# Side-chain swaps in a nanobody against a DUF261 protein

A phenylalanine on one of the target's helices stands out at this site, forming a hydrophobic patch with the valine beside it. The target is a DUF261 domain-containing protein from Borreliaceae, possibly a single domain of it, and the binder is a nanobody.

Target: MMIESIRQDNKQLISCIGKWGCYFLCLHYFISVFKGIEFTVSDININYGKFVCMELIRSNCYILDPCRILKAYGLATSVRRESSTYKPVGREFEISEVKIKDLAGYHFMATRDSSVLYDSLALKERGMSYSITSKRIFNLI

Starting nanobody: DVQLQESGGGLVQAGGSLRLSCAASGSLLDFYRVGWWRQAPGKEREFVARIVRNGTIFLADSVKGRFTISIDSAENTLALQMNRLKPEDTAVYYCFALSFRLYWGQGTQVTVSS

The two are predicted to dock like this:
């Protein structure tokens, strides 16, 4: 199974990931890209439990330390918040915070120069409008 | 900046074969992922095949057993061998390479007549 085919409505995902896990899934996408790992839903559920125990995420999937999650897979990174118009350079990669039109709350998706690489809610396929409100810019050391 | 150029598209009868090639200006072995997507008229772009850096190959279910993807490292080209073609394989085929940026070719048309 390819990570890109895993959606938050996948009923085999732990309910918390299905509700709140978009950023967590974006981190798995980039690990898959950089390390060549293809995560199953079971692998993602196991990682959830592991990283909650390590206090890298909260039980509601709020990301506490994305760089230590990445480091568990041998990816040394730093991260910072940037504006929606920032264009990553060099060895940077981005996870974009988006606001979905007419819905409360925020979503995260994997992007590059605002182009979508992976969206666990499949907003484009669903015909939903959204805008990028900020970016989490990671630098791969 | 990386440039990708597809070739080998064309018109073929159902049951026939085509071989697509993608020439790259940078070494294909240096990308995290290289592969093919396709887009039929009026449809969204669809994953076809990729090779990841460790050599592992992934194919869409719709093409498993019919399509083969490979890299010719001496010529620095990515190939997609398409066998037992069906009319539903008709699409523009795009080569892609992913590093820290996602690079796309311009596409090559494949048309499969019934």
């Amino acid at each position: 199974m390819m990570i890109e085919s895993i959606r938050q409505d996948n009923k085999q995902l732990i309910s918390c990931i299905g509700k709140w896990g978009c950023y967590f899934l974006c981190l798995h996408y980039f690990i898959s890209v950089f390390k060549g790992i293809e995560f199953t839903v079971s692998d993602i559920n196991i990682n959830y439990g592991k990283f909650v125990c390590m206090e890298l995420i909260r039980s509601n999937c709020y990301i506490l330390d994305p760089c230590r999650i990445l480091k568990a897979y041998g990816l040394a990174t730093s991260v910072r918040r940037e504006s929606s118009t920032y264009k990553p350079v060099g060895r940077e990669f981005e996870i974009s915070e988006v606001k979905i039109k007419d819905l409360a709350g925020y979503h995260f998706m994997a992007t590059r120069d605002s182009s979508v690489l992976y969206d666990s809610l499949a907003l484009k396929e669903r015909g939903m409008s959204y805008s990028i409100t900020s970016k989490r810019i990671f630098n791969l050391i | 900046d990386v440039q990708l150029q597809e070739s080998g598209g064309g018109l073929v009868q159902a049951g026939g074969s085509l071989r697509l090639s993608c020439a790259a200006s940078g070494s294909l072995l240096d990308f995290y992922r290289v592969g093919w997507w396709r887009q039929a008229p009026g449809k969204e772009r669809e994953f076809v095949a990729r090779i990841v850096r460790n050599g592992t190959i992934f194919l869409a279910d719709s093409v498993k057993g019919r399509f083969t993807i490979s890299i010719d490292s001496a010529e620095n080209t990515l190939a997609l061998q398409m066998n037992r073609l069906k009319p539903e394989d008709t699409a523009v085929y795009y080569c892609f390479a992913l590093s820290f940026r996602l690079y796309w070719g311009q596409g090559t048309q494949v048309t499969v007549s019934s």

All structures and shifts in binding here come from computation, not experiment. Numbering is sequential along each chain and follows no antibody scheme. Every swap is made in the binder and judged against the running best, initially the starting nanobody.

## Trial 1: Val52Tyr

What does a larger, aromatic side chain do in CDR2?

Prediction: The variant is expected to bind much more weakly. Valine rests against target Gly36, while the tyrosine variant has no reliable placement, so contacts cannot explain the loss. Valine stays.

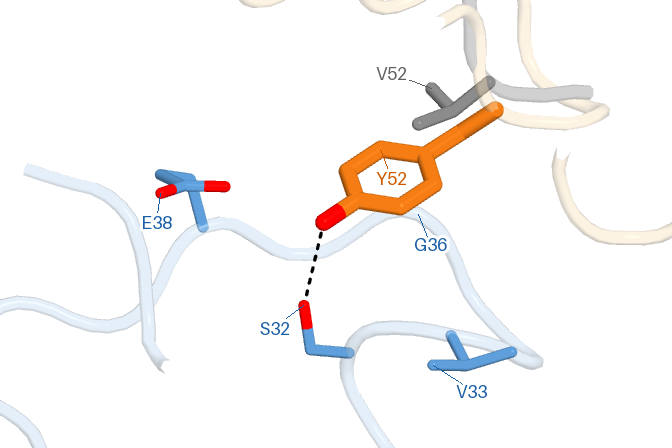
Val52Tyr, with the old side chain gray, the new one orange, and target Ser32, Gly36 and Glu38 blue. Only one of the repeated predictions is pictured each time, with dashes for its possible hydrogen bonds; the text goes by what most predictions agree on, which may be fewer bonds.

## Trial 2: Arg50Asn + Phe100Leu + Arg101Phe

What follows from changing CDR2 and CDR3 together?

Prediction: Much weaker binding is computed. The swaps remove the arginines that pair with target Glu4, Glu38 and Asp113, and the ring touching target Phe34. The new arrangement is uncertain, and no single swap can be blamed. None is kept.

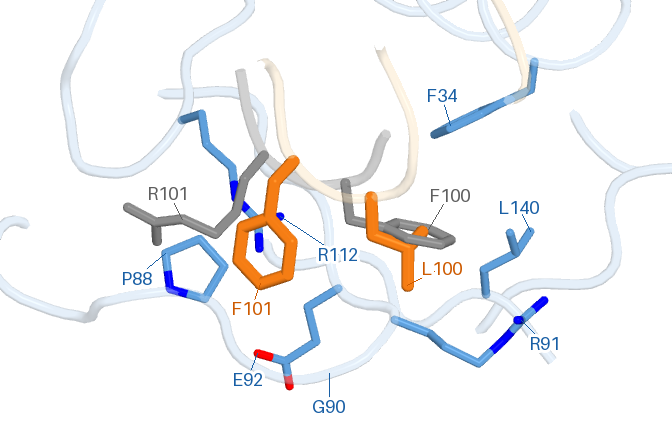
Phe100Leu and Arg101Phe near target Phe34, Arg91 and Arg112.

## Trial 3: Tyr32Leu

How does leucine compare with tyrosine in CDR1?

Prediction: With leucine, the nanobody is predicted to bind far more weakly. Tyrosine lies against target Val33 and Phe34, which a broad ring may cover better. The variant finds no convincing fit and is dropped.

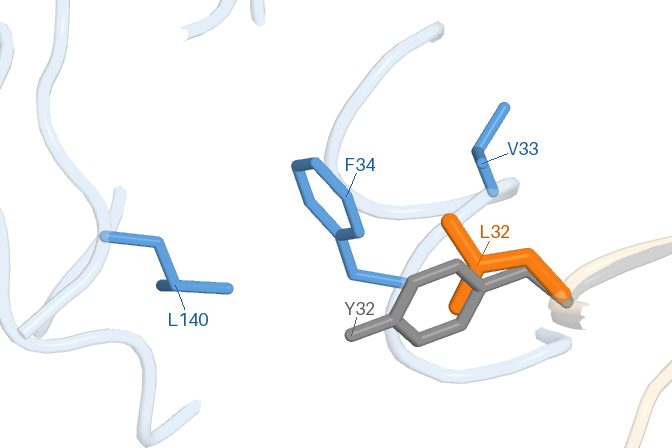
Tyr32Leu, overlaid on the earlier pose, beside target Val33 and Phe34.

## Trial 4: Leu98Glu

What does an acidic side chain do in CDR3?

Prediction: Modelled binding weakens. Leucine touches target Val33, while glutamate's contacts cannot be assigned. A charge beside that nonpolar residue may be costly unless it finds a polar partner. Leucine stays.

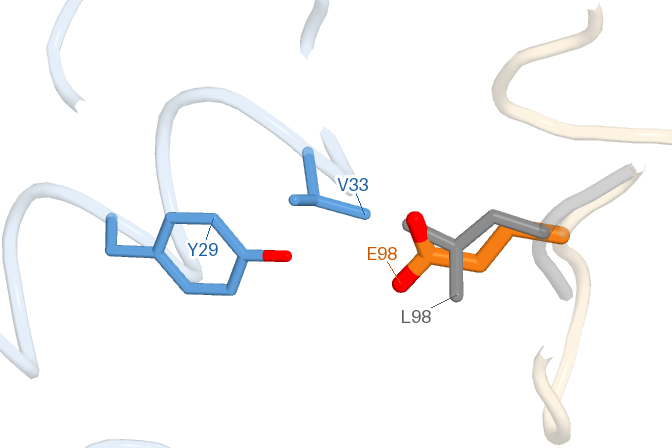
Leu98Glu, overlaid on the earlier pose, with target Tyr29 and Val33.

## Trial 5: Tyr32Leu + Arg33Tyr + Arg50Asn

How does a joint change to CDR1 and CDR2 fare?

Prediction: It is expected to bind much more weakly. In the running best, binder Arg33 pairs with target Glu4, hydrogen-bonds to target Ser32 and touches target Val33. The variant has no dependable pose and is discarded. Tyr32Leu is already costly alone, so the arginines' share is unclear.

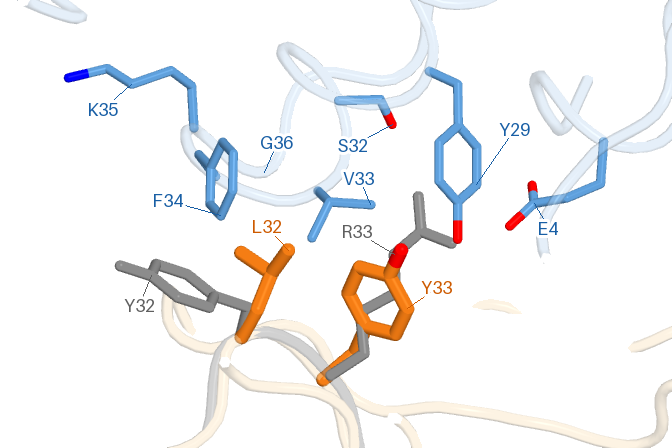
Arg33Tyr and Tyr32Leu, overlaid on the earlier pose, near target Glu4, Ser32 and Val33.

## Trial 6: Arg50Tyr

What happens when this CDR2 arginine becomes aromatic?

Prediction: The design is computed to bind more weakly. Arginine touches target Met2 and forms salt bridges with target Glu4 and Glu38, which neutral tyrosine cannot reproduce. The variant's placement is uncertain, and arginine stays.

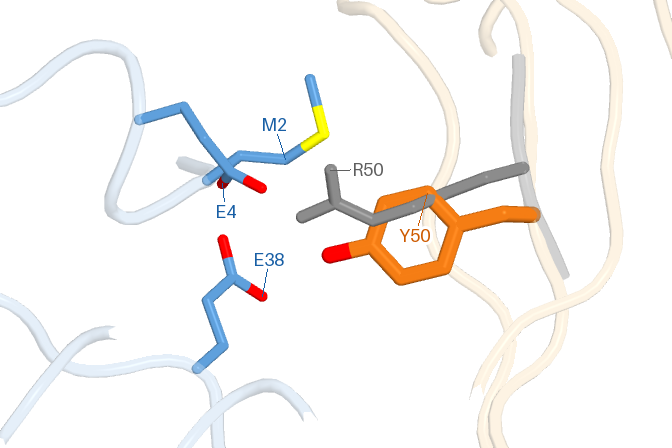
Arg50Tyr among target Met2, Glu4 and Glu38.

## Trial 7: Arg50Asn

And what about a small amide at the same position?

Prediction: Computed binding falls sharply. No trustworthy pose emerges, and arginine is retained. Asparagine and tyrosine both lack positive charge, which suggests that the target's glutamates favor a cation here.

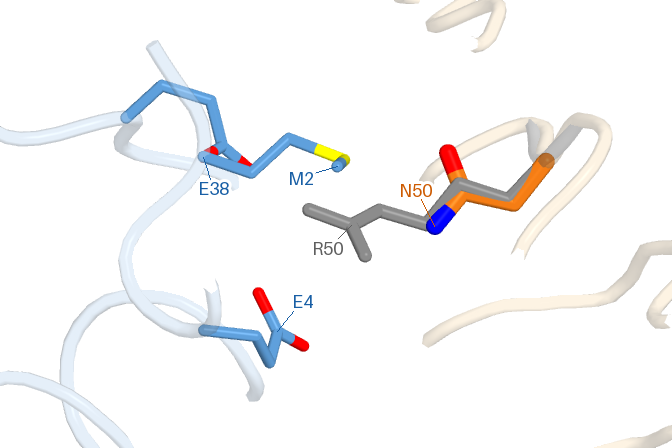
Arg50Asn, overlaid on the earlier pose, with target Met2, Glu4 and Glu38.

## Trial 8: Phe100Ser

How does a small polar residue fare at this CDR3 position?

Prediction: The variant is predicted to bind far more weakly. Phenylalanine nestles against target Phe34, Arg91 and Leu140, with a backbone hydrogen bond to target Arg112. Serine probably leaves that space unfilled, although its position is unresolved. Phenylalanine stays.

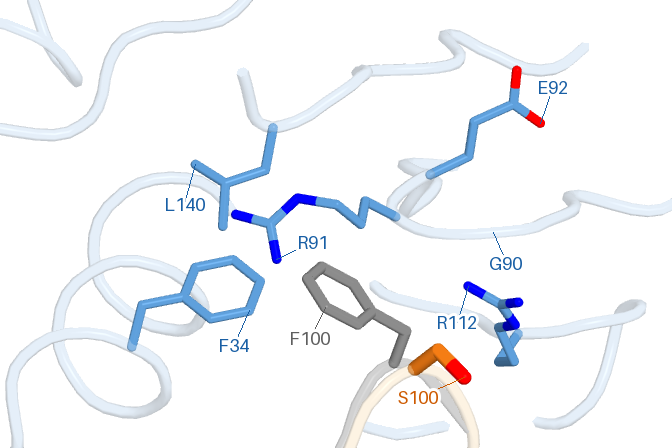
Phe100Ser, overlaid on the earlier pose, near target Phe34, Arg91 and Leu140.

## Trial 9: Leu29Ser + Val52Tyr + Thr56Asn

What does Val52Tyr do alongside other CDR1 and CDR2 swaps?

Prediction: This combination is predicted to bind more tightly and becomes the running best. Binder Tyr52 keeps valine's contact with target Gly36, leans on target Glu38, and hydrogen-bonds to target Ser32 and Glu38. Binder Asn56 bonds to the backbone of target Gly36, where threonine had no lasting contact.

Elsewhere, binder Asn54 gains a hydrogen bond to the backbone of target Lys35, and binder Arg50 leaves target Met2. Binder position 29 makes no steady contact before or after. Given trial 1, the accompanying swaps may help seat the tyrosine, but neither is tested alone.

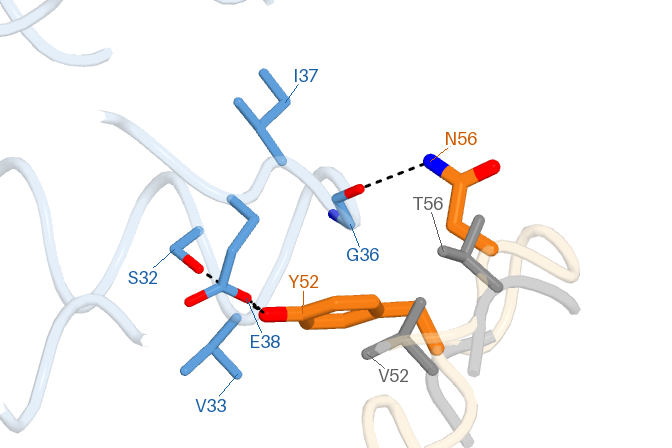
Val52Tyr and Thr56Asn beside target Ser32, Gly36 and Glu38.

## Trial 10: Phe100Val

How does a branched hydrophobic side chain compare with the CDR3 ring?

Prediction: Much weaker binding is expected. The variant cannot be placed reliably. Valine is probably too short to span target Phe34, Arg91 and Leu140 as phenylalanine does, and the ring is kept.

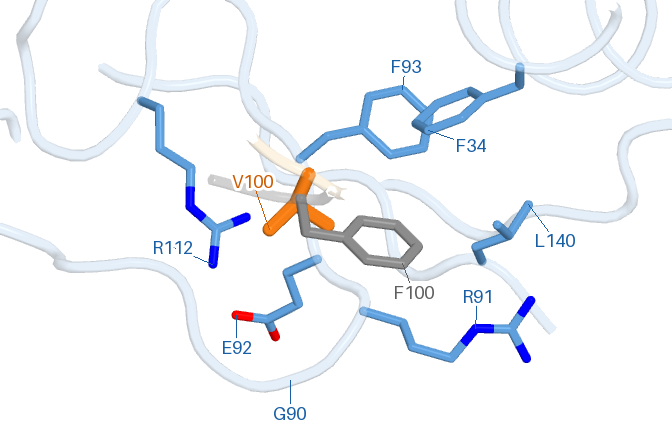
Phe100Val with target Phe34, Arg91, Phe93 and Leu140.

## Trial 11: Tyr32Arg

What does another positive charge do in CDR1?

Prediction: The nanobody is modelled to bind far more weakly. Its pose is unresolved, but arginine, like leucine, may be a poor substitute for a ring over target Val33 and Phe34. Tyrosine stays.

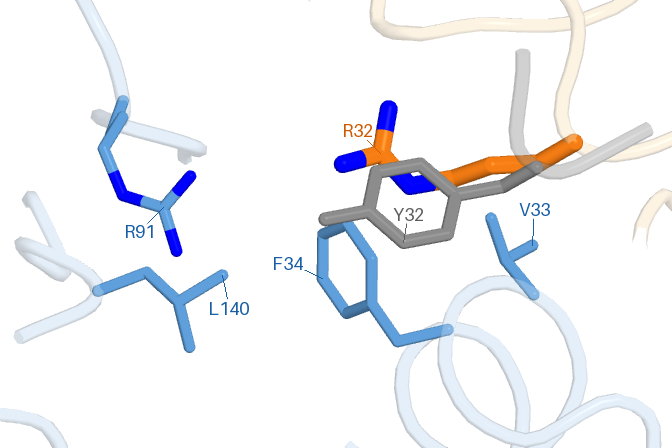
Tyr32Arg near target Val33, Phe34 and Arg91.

## Trial 12: Phe100Gln

What if the CDR3 ring becomes a flexible amide?

Prediction: Weaker binding is computed. Glutamine rests on target Arg112 and gives up the ring's contacts. Binder Arg33 also loses target Ser32 and Val33, while binder Arg50 regains target Met2 but loses its bridge to target Glu4. Phenylalanine, which stays, may therefore steady the other loops.

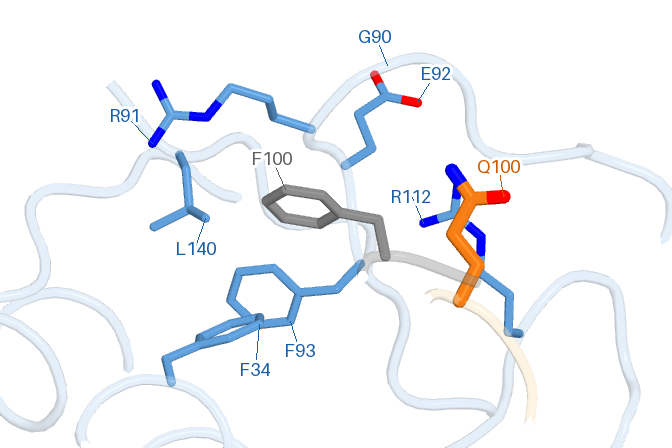
Phe100Gln with target Phe34, Arg112 and Leu140.

## Trial 13: Tyr32Phe + Arg33Asp + Phe58Leu

How does a charge reversal combine with changes to aromatic residues?

Prediction: Modelled binding drops steeply, and none of the swaps is kept. No clear pose remains. Aspartate may repel target Glu4, arginine's former partner. However, the binder also loses Tyr32's hydroxyl and the CDR2 ring touching target Met1, Met2 and Glu38, so the cause is not isolated.

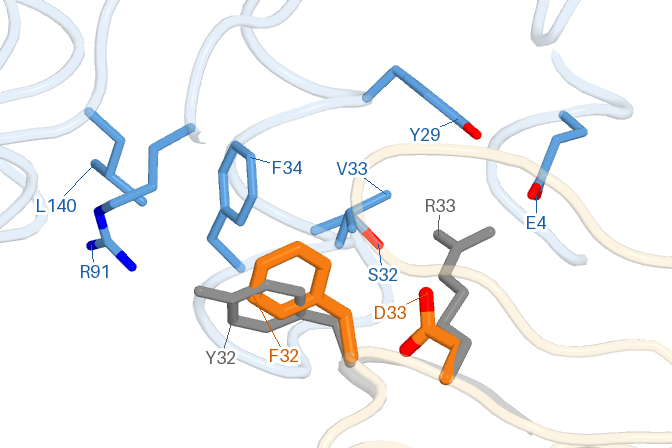
Tyr32Phe and Arg33Asp, overlaid on the earlier pose, near target Glu4, Val33 and Phe34.

## Trial 14: Tyr52Ile

What does isoleucine do at this CDR2 position?

Prediction: The variant is expected to bind much more weakly. It has no settled placement, and isoleucine's side chain cannot supply the hydrogen bonds to target Ser32 and Glu38, a plausible reason for the loss. Tyrosine stays.

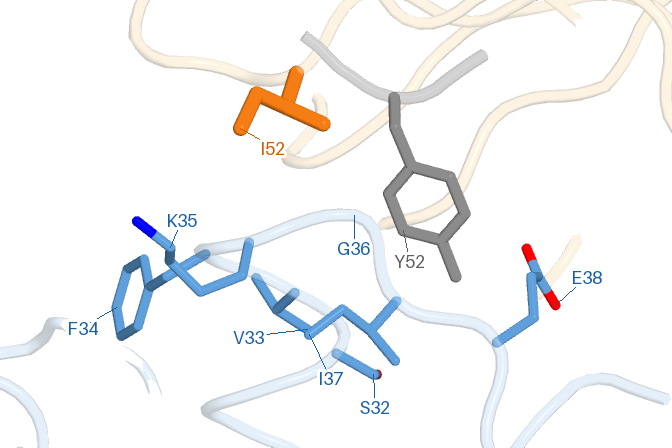
Tyr52Ile beside target Ser32, Gly36 and Glu38.

## Trial 15: Leu98Glu

How does this CDR3 swap fare in the present running best?

Prediction: It is predicted to bind much more tightly and is carried forward. Glutamate preserves leucine's contact with target Val33 and adds a hydrogen bond to target Tyr29, while binder Arg33 loses its bond to target Ser32. The reversal from trial 4 suggests that the swaps from trial 9 let the carboxylate reach a partner.

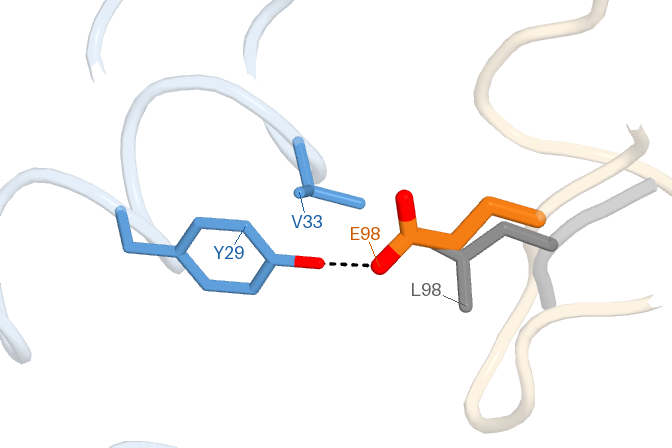
Leu98Glu with target Tyr29 and Val33.

## Trial 16: Leu102Gln

What happens when another CDR3 leucine turns polar?

Prediction: Tighter binding is computed, making this the running best. Glutamine touches target Leu117 as leucine did and adds a hydrogen bond to target Tyr29. That gain seems to outweigh the lost backbone bond between binder Phe100 and target Arg112.

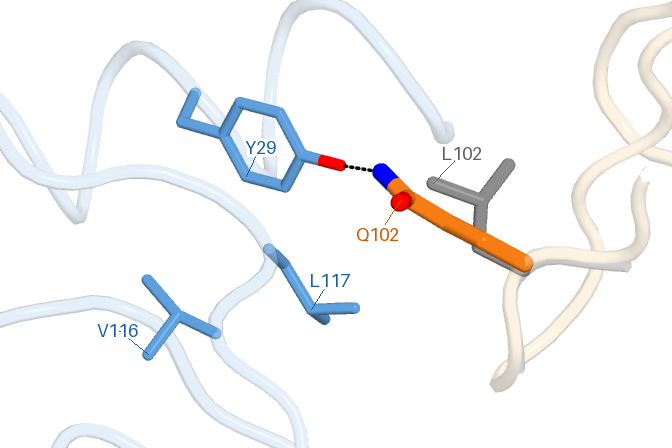
Leu102Gln near target Tyr29, Val116 and Leu117.

## Trial 17: Tyr52Gly

What follows from removing this CDR2 side chain?

Prediction: The design is expected to bind far more weakly, so tyrosine stays. Glycine holds none of its contacts with target Ser32, Gly36 and Glu38. Binder Arg33 shifts its hydrogen bond from target Tyr29 to target Ser32, and binder Phe58 picks up target Met1 and Met2, apparently too little to compensate.

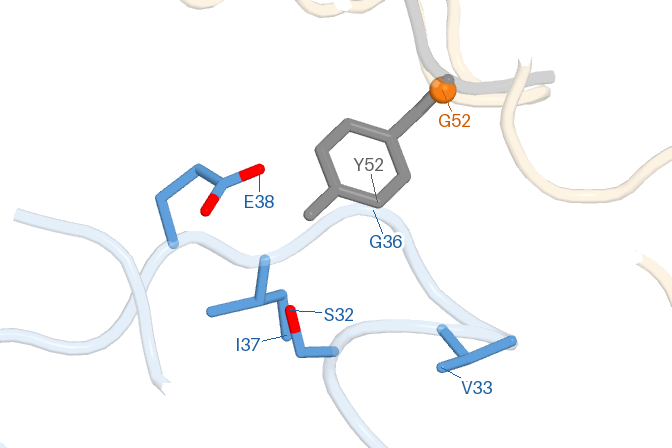
Tyr52Gly beside target Ser32, Gly36 and Glu38.

## What this target wants from a binder

The best design comes from trial 16 and carries Leu29Ser + Val52Tyr + Thr56Asn + Leu98Glu + Leu102Gln. It is predicted to bind much more tightly than the start, with a confidently modelled interface.

Final nanobody: DVQLQESGGGLVQAGGSLRLSCAASGSLSDFYRVGWWRQAPGKEREFVARIYRNGNIFLADSVKGRFTISIDSAENTLALQMNRLKPEDTAVYYCFAESFRQYWGQGTQVTVSS

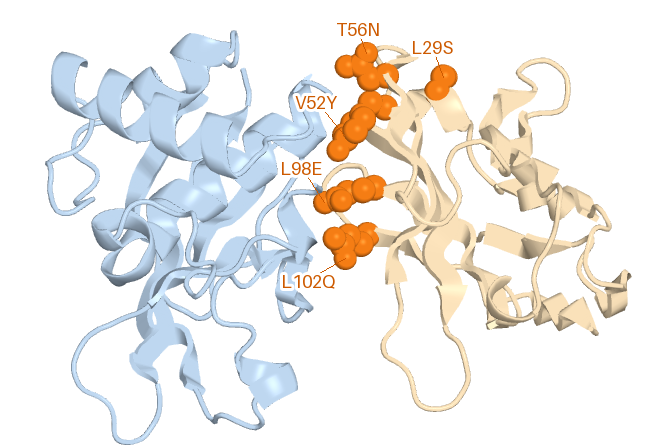
The final complex, with the target pale blue, the binder pale orange, and side chains that differ from the start as orange spheres.

The predictions favor aromatic rings at binder positions 32 and 100, around target Phe34. They favor arginine at binder position 50, facing target Glu4 and Glu38, and probably at 33, although that position is never changed alone. In CDR2, tyrosine at 52 is favored when Ser29 and Asn56 accompany it in the binder. On that background, binder Glu98 and Gln102 keep their nonpolar contacts while hydrogen-bonding to target Tyr29.

The computed outcomes argue against replacing the binder's rings at 32 and 100, neutralizing its Arg50, or shrinking its Tyr52 once seated. They also warn against dismissing a swap after trying it on only one background.